An antibody Fv against a copper-binding protein from Oligoflexus

Our starting design is an antibody Fv that lies across several strands of its target, a plastocyanin/azurin family copper-binding protein from Oligoflexus, and reaches the target's C-terminal tail. Every structure and every effect on binding here comes from computation, with nothing measured.

The target: MKTFLMTLSVCFAAGNLFTSAVGHGKPNREIHHVRIKNMVFEPALLQAKAGDMIQWTNEDIVPHTATGPNFDSGPIAPGVTWTVTLNEAGIIAYKCSYHPTMVARVQVSPPSK

The starting Fv: VH: EVKLHQSGAELVNPGASVKISCKAPGYTFTGYFMEWVKQRPGHGLEWIGEIVPDFGFTNYNEKFKDKATFTADTSSNTAYMQLSSLTSDDSAVYYCAKLGFLYWGQGTTVTVSS VL: DIELTQSPSSMYASLGERVTITCKASQDIKKYLNWFQQKPGKSPKTLIYHADYLKDGVPSRFSGSGSGQDYSLIISSLEFEDMGIYYCLQQFTISPTFGGGTKLELK

Backbone model:
């Protein structure tokens, strides 16, 4: 599996509009919302497609991170949102680097055919 | 291509423990799950559990939580499964797998003598 | 736990025949289903992931279909090397489960 490149920008509509093909499946882009609340990622199991985005919102009163093999938010302050694009199919774990017991799983399926 | 290399066959006494290793390429090792699977003849495939090596996170099938213990050494990109209190029911081929079961190790045969 | 029921448990088929193996889940698993082939003495080999994606290097005579609770593995024209046991696996939950297997033998 190839390591994907992390982006910090949200370009949801533009990327999705350029990839449609007749008869071969049509990738569509979704934004998956994850709440960081009560020292957990909610949901802890996220199922997404390649090309989708994750948007974390920190609803706790302490800073957190979203840190995985191919992305690292750095500090997400209370009330702040951070977004990443999931460029490659695969199954990964991520955590808060400040609170190692805060772990979550992302299952990224291939684009729709 | 992800290649997983498991340790060799084991012949062990009842009541003993055995430790099976699985080495993976480094770029797939940290931040990714390593799965463990048991296969006895005539019993199909059973999922034992999983580890995220660099997190220390483990998730065990309830059936195996008192039988199997997962560890890892990130410096050598090697995961381990220890099986304890061995009985004849533990005689099986054990597999590691990664990336959502897309890649499998070659298997490690454990034979518990009786 | 999600139960996967494979059908048939075993079958005989002739070279060139179209073979269909099914896997029924006890609940909707949203295409989080893989298919594996295991030949005697070998580790499982992944054929299909996410219900209908062919893994690189797998012959194009293999395909997968299905959604919800009902999934199929299809071999369009059976070849001698296709004998073995076929398993499905769900990864919809954090506790993956395997089907009981389908043994495919040459007639």
């Amino acid at each position: 599996m190839k390591t994907f490149l992390m982006t910090l920008s949200v370009c949801f509509a533009a990327g999705n509009l350029f990839t449609s093909a007749v008869g071969h499946g049509k990738p569509n882009r979704e934004i998956h919302h994850v709440r960081i609340k009560n020292m957990v990622f909610e949901p802890a199991l996220l199922q997404a497609k390649a090309g989708d985005m994750i948007q974390w919102t920190n609803e706790d009163i302490v800073p957190h991170t979203a840190t995985g093999p191919n992305f690292d938010s750095g500090p997400i302050a209370p009330g702040v949102t951070w977004t990443v694009t999931l460029n490659e199919a695969g199954i990964i774990a991520y955590k808060c680097s400040y609170h190692p017991t805060m772990v979550a799983r992302v299952q990224v399926s291939p684009p729709s055919k | 291509e992800v290649k997983l290399h498991q340790s060799g066959a084991e012949l062990v006494n009842p009541g003993a423990s055995v430790k099976i290793s699985c080495k993976a390429p480094g770029y797939t090792f940290t931040g990714y799950f390593m799965e463990w699977v048991k296969q006895r003849p005539g019993h199909g495939l059973e999922w034992i559990g999983e580890i995220v090596p660099d997190f220390g996170f483990t998730n065990y099938n309830e059936k195996f939580k008192d039988k199997a213990t997962f560890t890892a050494d990130t410096s050598s990109n090697t995961a381990y499964m220890q099986l304890s209190s061995l009985t004849s029911d533990d005689s099986a081929v054990y597999y590691c797998a990664k990336l959502g079961f897309l890649y499998w190790g070659q298997g490690t045969t454990v034979t518990v003598s009786s | 736990d999600i139960e996967l029921t494979q059908s048939p448990s075993s079958m005989y088929a002739s070279l060139g025949e179209r073979v269909t193996i099914t896997c029924k889940a006890s609940q909707d698993i949203k295409k989080y289903l893989n298919w594996f082939q295991q030949k005697p003495g070998k580790s499982p080999k992944t054929l299909i992931y996410h219900a209908d994606y062919l893994k690189d290097g797998v012959p194009s005579r293999f395909s997968g279909s299905g959604s919800g609770q009902d999934y199929s593995l299809i071999i369009s024209s059976l070849e001698f090397e296709d004998m073995g046991i076929y398993y499905c696996l769900q990864q919809f939950t954090i506790s993956p489960t395997f089907g009981g297997g389908t043994k495919l033998e040459l007639k």

Numbering runs sequentially along each chain. I label antibody residues heavy or light, so any unlabelled residue is the target's.

Heavy Tyr32, Phe33, Val52, Phe55 and Phe57 cover a largely hydrophobic patch around target Ile92, Ala93 and Val103. Heavy Gly31 pairs backbone to backbone with Ala93, and heavy Glu50 forms a salt bridge with Arg105. The light chain meets Gln47, Gln107 and the tail from Ser109 to Lys113. Each mutant is made from the running best and compared with it.

We begin with heavy E50W and light Q91M, which together rank far lower. Heavy Glu50, in CDR-H2, supplies the charge opposite Arg105, while light Gln91, in CDR-L3, has a backbone hydrogen bond with Gln107. The mutant has no reliable pose. Losing the salt bridge is a plausible cause, though the pair cannot prove it.

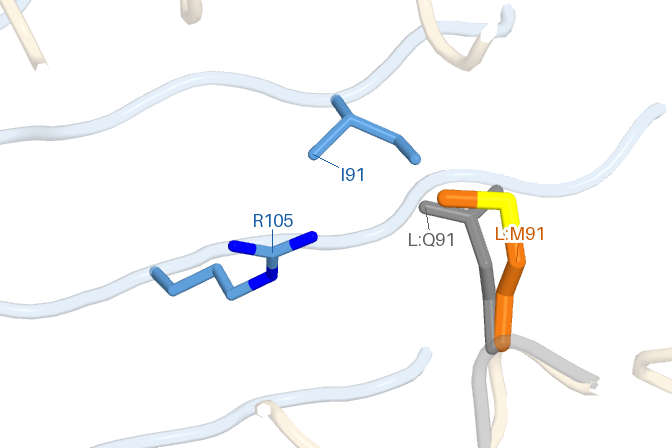
Light Q91M laid onto the earlier pose near target Ile91 and Arg105, with the old side chain gray, the new one orange and the target blue. Throughout, dashed lines are the polar contacts of just the one model drawn; a bond that most other predictions lack is treated as absent in the text.

Heavy G100Y with light H50N ranks about level. The tyrosine, in CDR-H3, reaches Gln107 and Ser109, where glycine only grazed Ile91. The asparagine, in CDR-L2, exchanges packing on Ser109 and Pro110 for a hydrogen bond to Ser109. Other contacts form, but light Asp52 and Tyr53 lose some with the tail, so gains and losses may cancel. We keep the starting design.

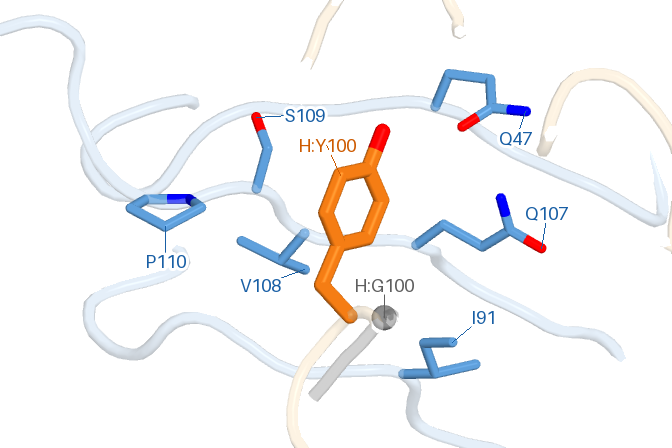
Heavy G100Y near target Gln107 and Ser109, with the old binder laid onto the new pose.

The calculation strongly disfavors heavy F55H with light F92E. Heavy Phe55, in CDR-H2, rests on Ala93, Tyr94, Lys95 and Val103, and light Phe92, in CDR-L3, on Gln47. Both become more polar, which may weaken that packing, and no dependable pose emerges.

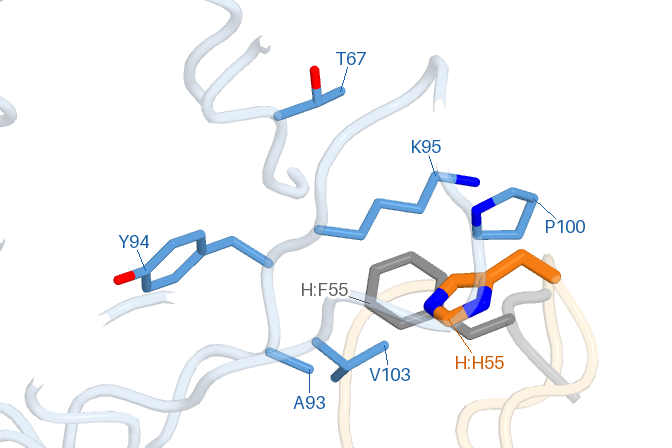
Heavy F55H beside target Ala93, Tyr94, Lys95 and Val103.

Light L54D with light S95R is expected to help. Neither position, in CDR-L2 and CDR-L3 respectively, touches the target consistently before or after, so the contacts do not explain the gain. This mutant becomes the running best.

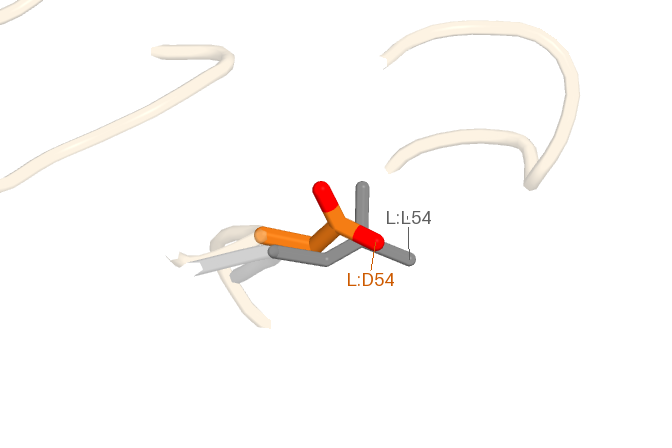
Light L54D, with no target residue close enough to draw.

Heavy F33Q with light I94A is predicted to destabilize the complex greatly. Heavy Phe33, in CDR-H1, spans Ile91, Ile92, Ala93 and Arg105, and light Ile94, in CDR-L3, touches Leu45. The model cannot place the mutant with confidence, perhaps because two hydrophobic contacts are stripped away at once.

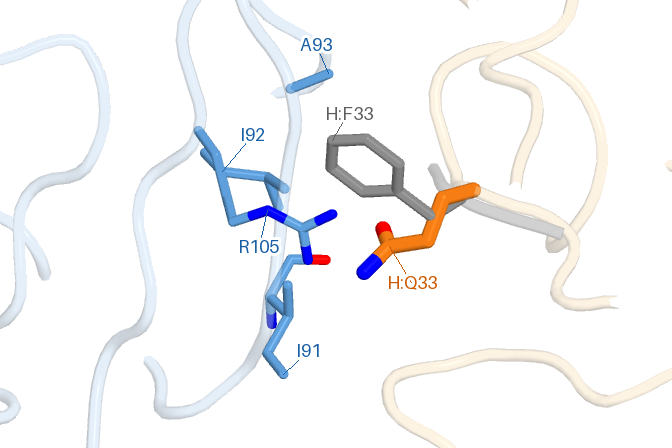
Heavy F33Q laid onto the earlier pose, by target Ile91, Ile92, Ala93 and Arg105.

Light Y53T, on its own, is far inferior by the score. This CDR-L2 tyrosine lies against Pro110 and Lys113 and hydrogen-bonds to the backbone of Pro111. Threonine makes no lasting contact, and the backbone bond from light Asp52 to Lys113 goes too. Aromatic rings stack well on proline, and threonine seems too short to hold the tail.

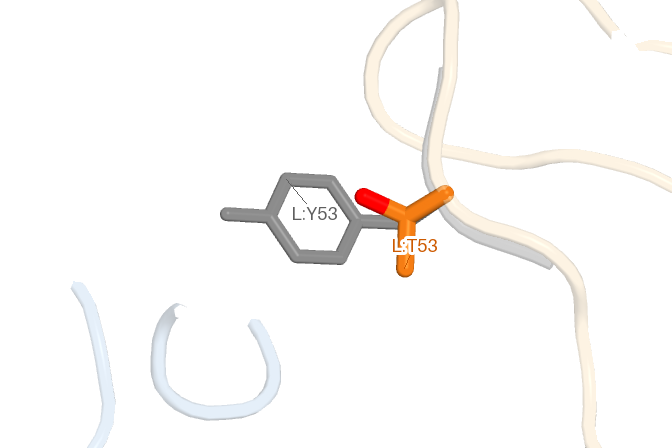
Light Y53T, with the old binder laid onto the new pose and no target residue close enough to draw.

Light Y32W ranks higher. The tyrosine, in CDR-L1, touches only Gln47. With tryptophan the pose shifts, and the ring lies against Ile91, Gln107, Val108 and Ser109. The larger ring probably buries more of this strand surface, and we carry it forward.

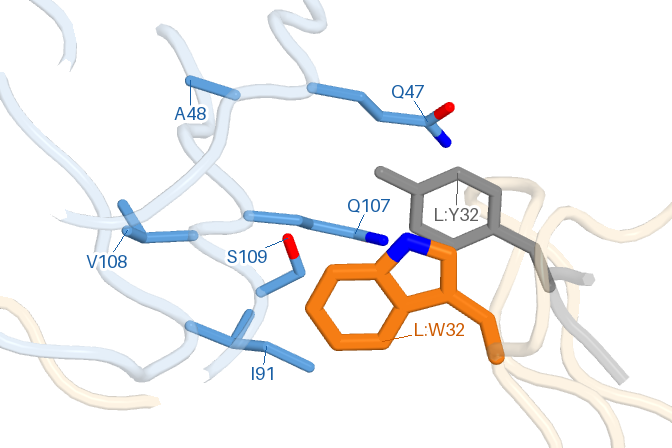
Light Y32W among target Gln47, Ile91, Gln107, Val108 and Ser109.

Heavy T30N with heavy L102K makes little difference to the calculation. Heavy position 30, in CDR-H1, only brushes Pro69 with either residue, and heavy position 102, in CDR-H3, stays without a regular partner. The running best is unchanged.

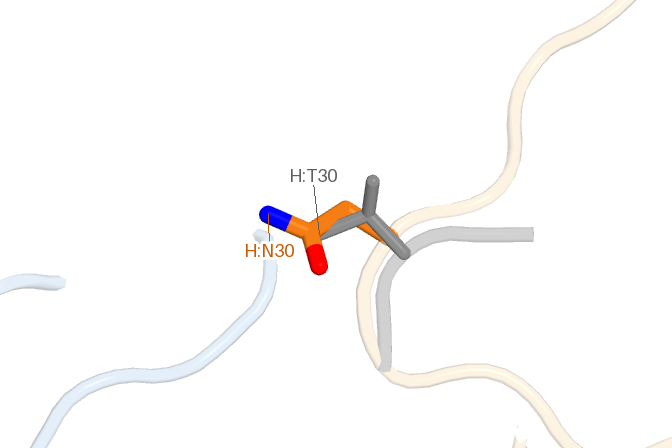
Heavy T30N, with no target residue close enough to draw.

Heavy Y32N with heavy F55I is expected to hurt badly. The CDR-H1 tyrosine covers Pro69 and Ile92, whereas asparagine just grazes Ile91. The isoleucine keeps Lys95 and Val103 but gives up Ala93 and Tyr94, and the pose moves. Two flat rings are gone, and either loss could be responsible.

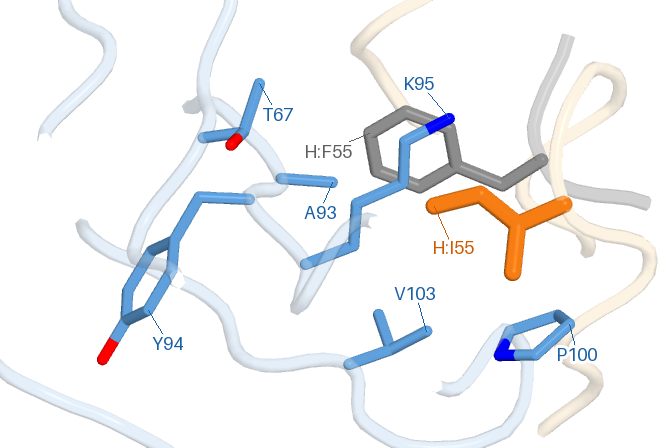
Heavy F55I beside target Ala93, Tyr94, Lys95 and Val103.

Heavy G100L with light Y49V ranks much lower. Leucine packs against Gly90 and Ile91, where glycine hardly reached. Valine, in the framework, meets Pro110, which the tyrosine no longer touches consistently in the running best. But the pose shifts: light Trp32 leaves Ile91, light His50 leaves Pro110, and light Asp52 loses its bond to Lys113. Even a new salt bridge from light Asp54 to Lys113 apparently fails to compensate.

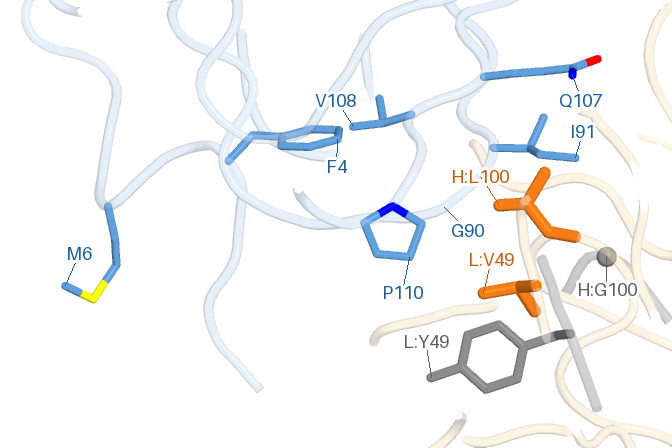
Heavy G100L and light Y49V, with target Gly90, Ile91 and Pro110 among the residues drawn.

Heavy E50Y alone is strongly disfavored by the calculation. Tyrosine makes only glancing contact with Arg105, the salt bridge is gone, and in the shifted pose heavy Tyr32 comes off Pro69 and Ile92. Together with the earlier tryptophan, this suggests that the site wants a compact acid opposite the arginine.

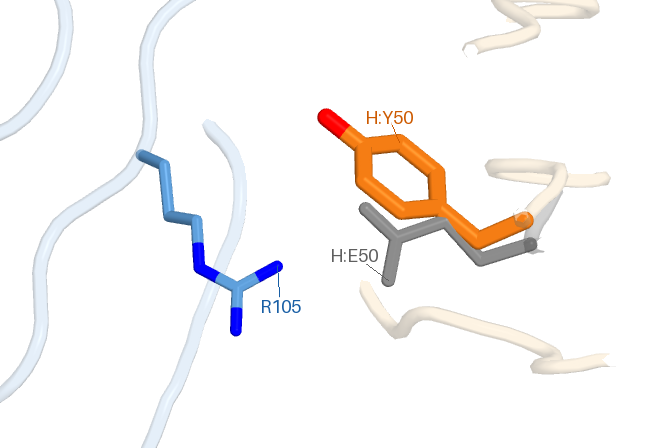
Heavy E50Y opposite target Arg105.

Light Y49E with light F92A is predicted to stabilize the complex. Glutamate rests on Pro110, where tyrosine had no settled contact. Alanine gives up the ring's packing on Gln47 but retains the backbone hydrogen bond. As the pose adjusts, light Trp32 trades Ile91 for Gln47, and light Asp54 forms a salt bridge with Lys113, while light Tyr53 keeps only Pro110. Extra negative charge may suit the tail's lysine, though neither mutation can take the credit alone. This is our new running best.

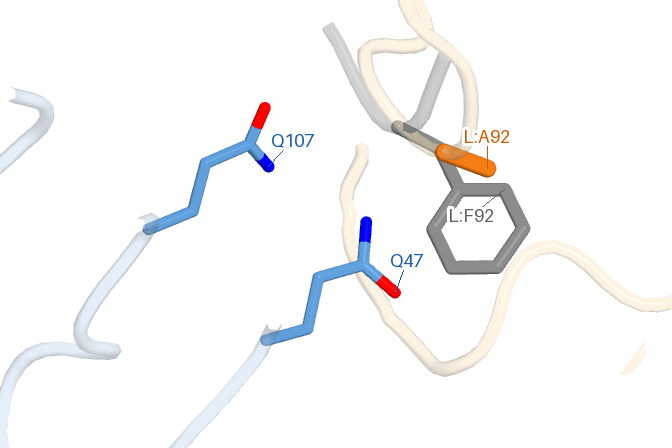
Light F92A near target Gln47 and Gln107.

By the score, heavy F33L with light Y53W is greatly inferior. Leucine retains only Arg105, abandoning Ile91, Ile92 and Ala93. Tryptophan keeps Pro110 and adds Pro111, and light Ile94 gains Arg105. The lost heavy-chain packing looks the likelier cause, although the mutations are not separated.

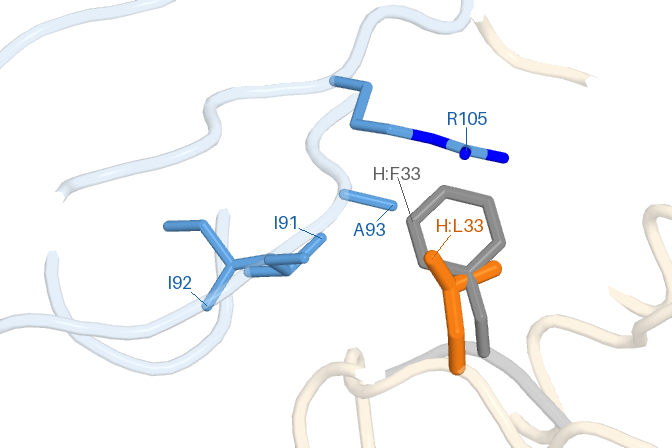
Heavy F33L by target Ile91, Ile92, Ala93 and Arg105.

Heavy F33Y with heavy F55L also ranks far lower. Tyrosine preserves all of the phenylalanine's contacts, and heavy Tyr32 gains a hydrogen bond to Asn70. Leucine, like isoleucine before it, loses Ala93 and Tyr94, and heavy Phe57 slips off Val103. That points toward heavy position 55, without ruling out a cost from the new hydroxyl.

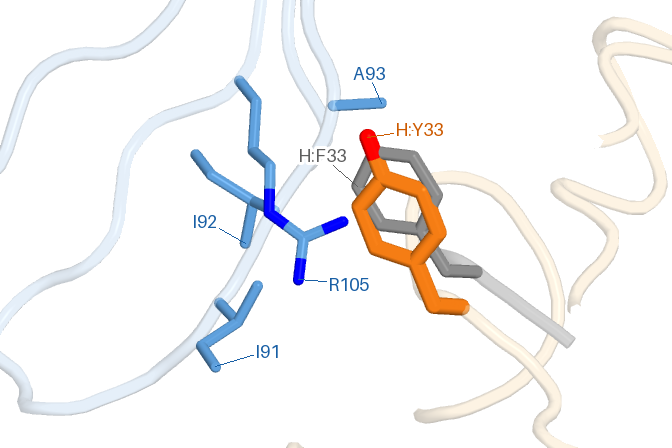
Heavy F33Y by target Ile91, Ile92, Ala93 and Arg105.

Heavy F55Y with light D54Q is expected neither to help nor to hurt. Tyrosine keeps the ring's packing and adds a hydrogen bond to the backbone of Ala93, while glutamine reduces the Lys113 salt bridge to a faint touch. These changes may offset each other, or both may be minor. We keep the running best.

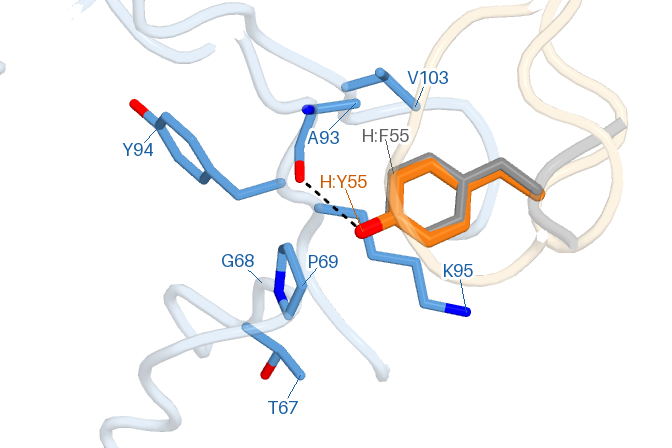
Heavy F55Y beside target Ala93, Tyr94, Lys95 and Val103.

Light W32F with light H50I is predicted to be severely destabilizing. In the running best, light Trp32 hydrogen-bonds to Gln47 and covers Gln107, Val108 and Ser109, while light His50 lies on Ser109 and Pro110. Neither new side chain can hydrogen-bond, which may contribute, but there is no trustworthy pose to inspect.

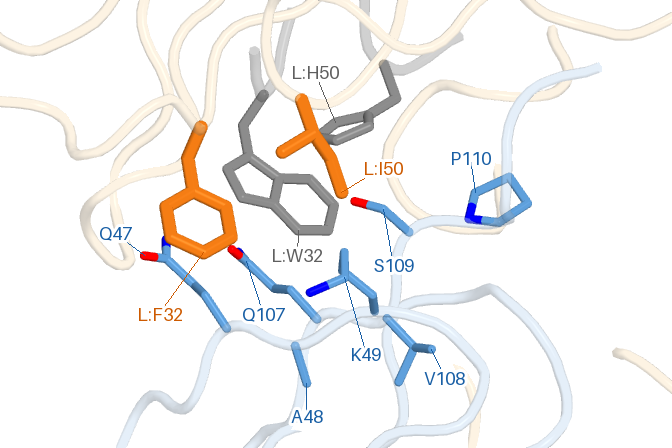
Light W32F and H50I near target Gln47 and the stretch from Gln107 to Pro110.

Light W32H by itself ranks much lower. Histidine retains the hydrogen bond and packing with Gln47 but loses Gln107, Val108 and Ser109, and new contacts from light His50 and Ile94 do not make up for it. As with the original tyrosine, the smaller ring reaches only Gln47, so tryptophan's breadth seems to be what counts.

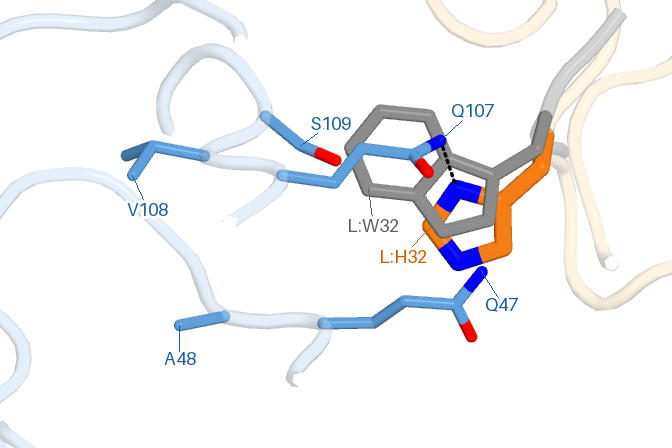
Light W32H near target Gln47, Gln107, Val108 and Ser109.

The best design overall therefore carries light Y32W, Y49E, L54D, F92A and S95R, with the heavy chain unchanged. It ranks far higher than the start, and its predicted interface is confident.

Its sequence: VH: EVKLHQSGAELVNPGASVKISCKAPGYTFTGYFMEWVKQRPGHGLEWIGEIVPDFGFTNYNEKFKDKATFTADTSSNTAYMQLSSLTSDDSAVYYCAKLGFLYWGQGTTVTVSS VL: DIELTQSPSSMYASLGERVTITCKASQDIKKWLNWFQQKPGKSPKTLIEHADYDKDGVPSRFSGSGSGQDYSLIISSLEFEDMGIYYCLQQATIRPTFGGGTKLELK

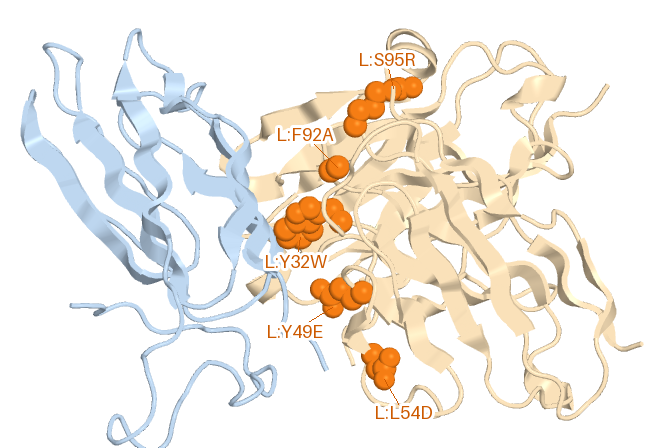
The whole final complex, with the target pale blue, the binder pale orange and the side chains that differ from the start as orange spheres.

So what does this target want? The predictions favor aromatic cover over the patch around Ala93: tyrosine at heavy 32, phenylalanine at heavy 33, and phenylalanine or perhaps tyrosine at heavy 55, though that evidence comes from paired mutations. Single mutations support glutamate at heavy 50 opposite Arg105, tryptophan at light 32 across Gln47 and Gln107 to Ser109, and tyrosine at light 53 against Pro110. Acids at light 49 and 54, near the tail, and alanine at light 92 belong to favored pairs, with their individual worth unknown. The predictions argue against shrinking the key rings, swapping them for aliphatic or small polar side chains, or putting a bulky aromatic in place of the acid that meets Arg105.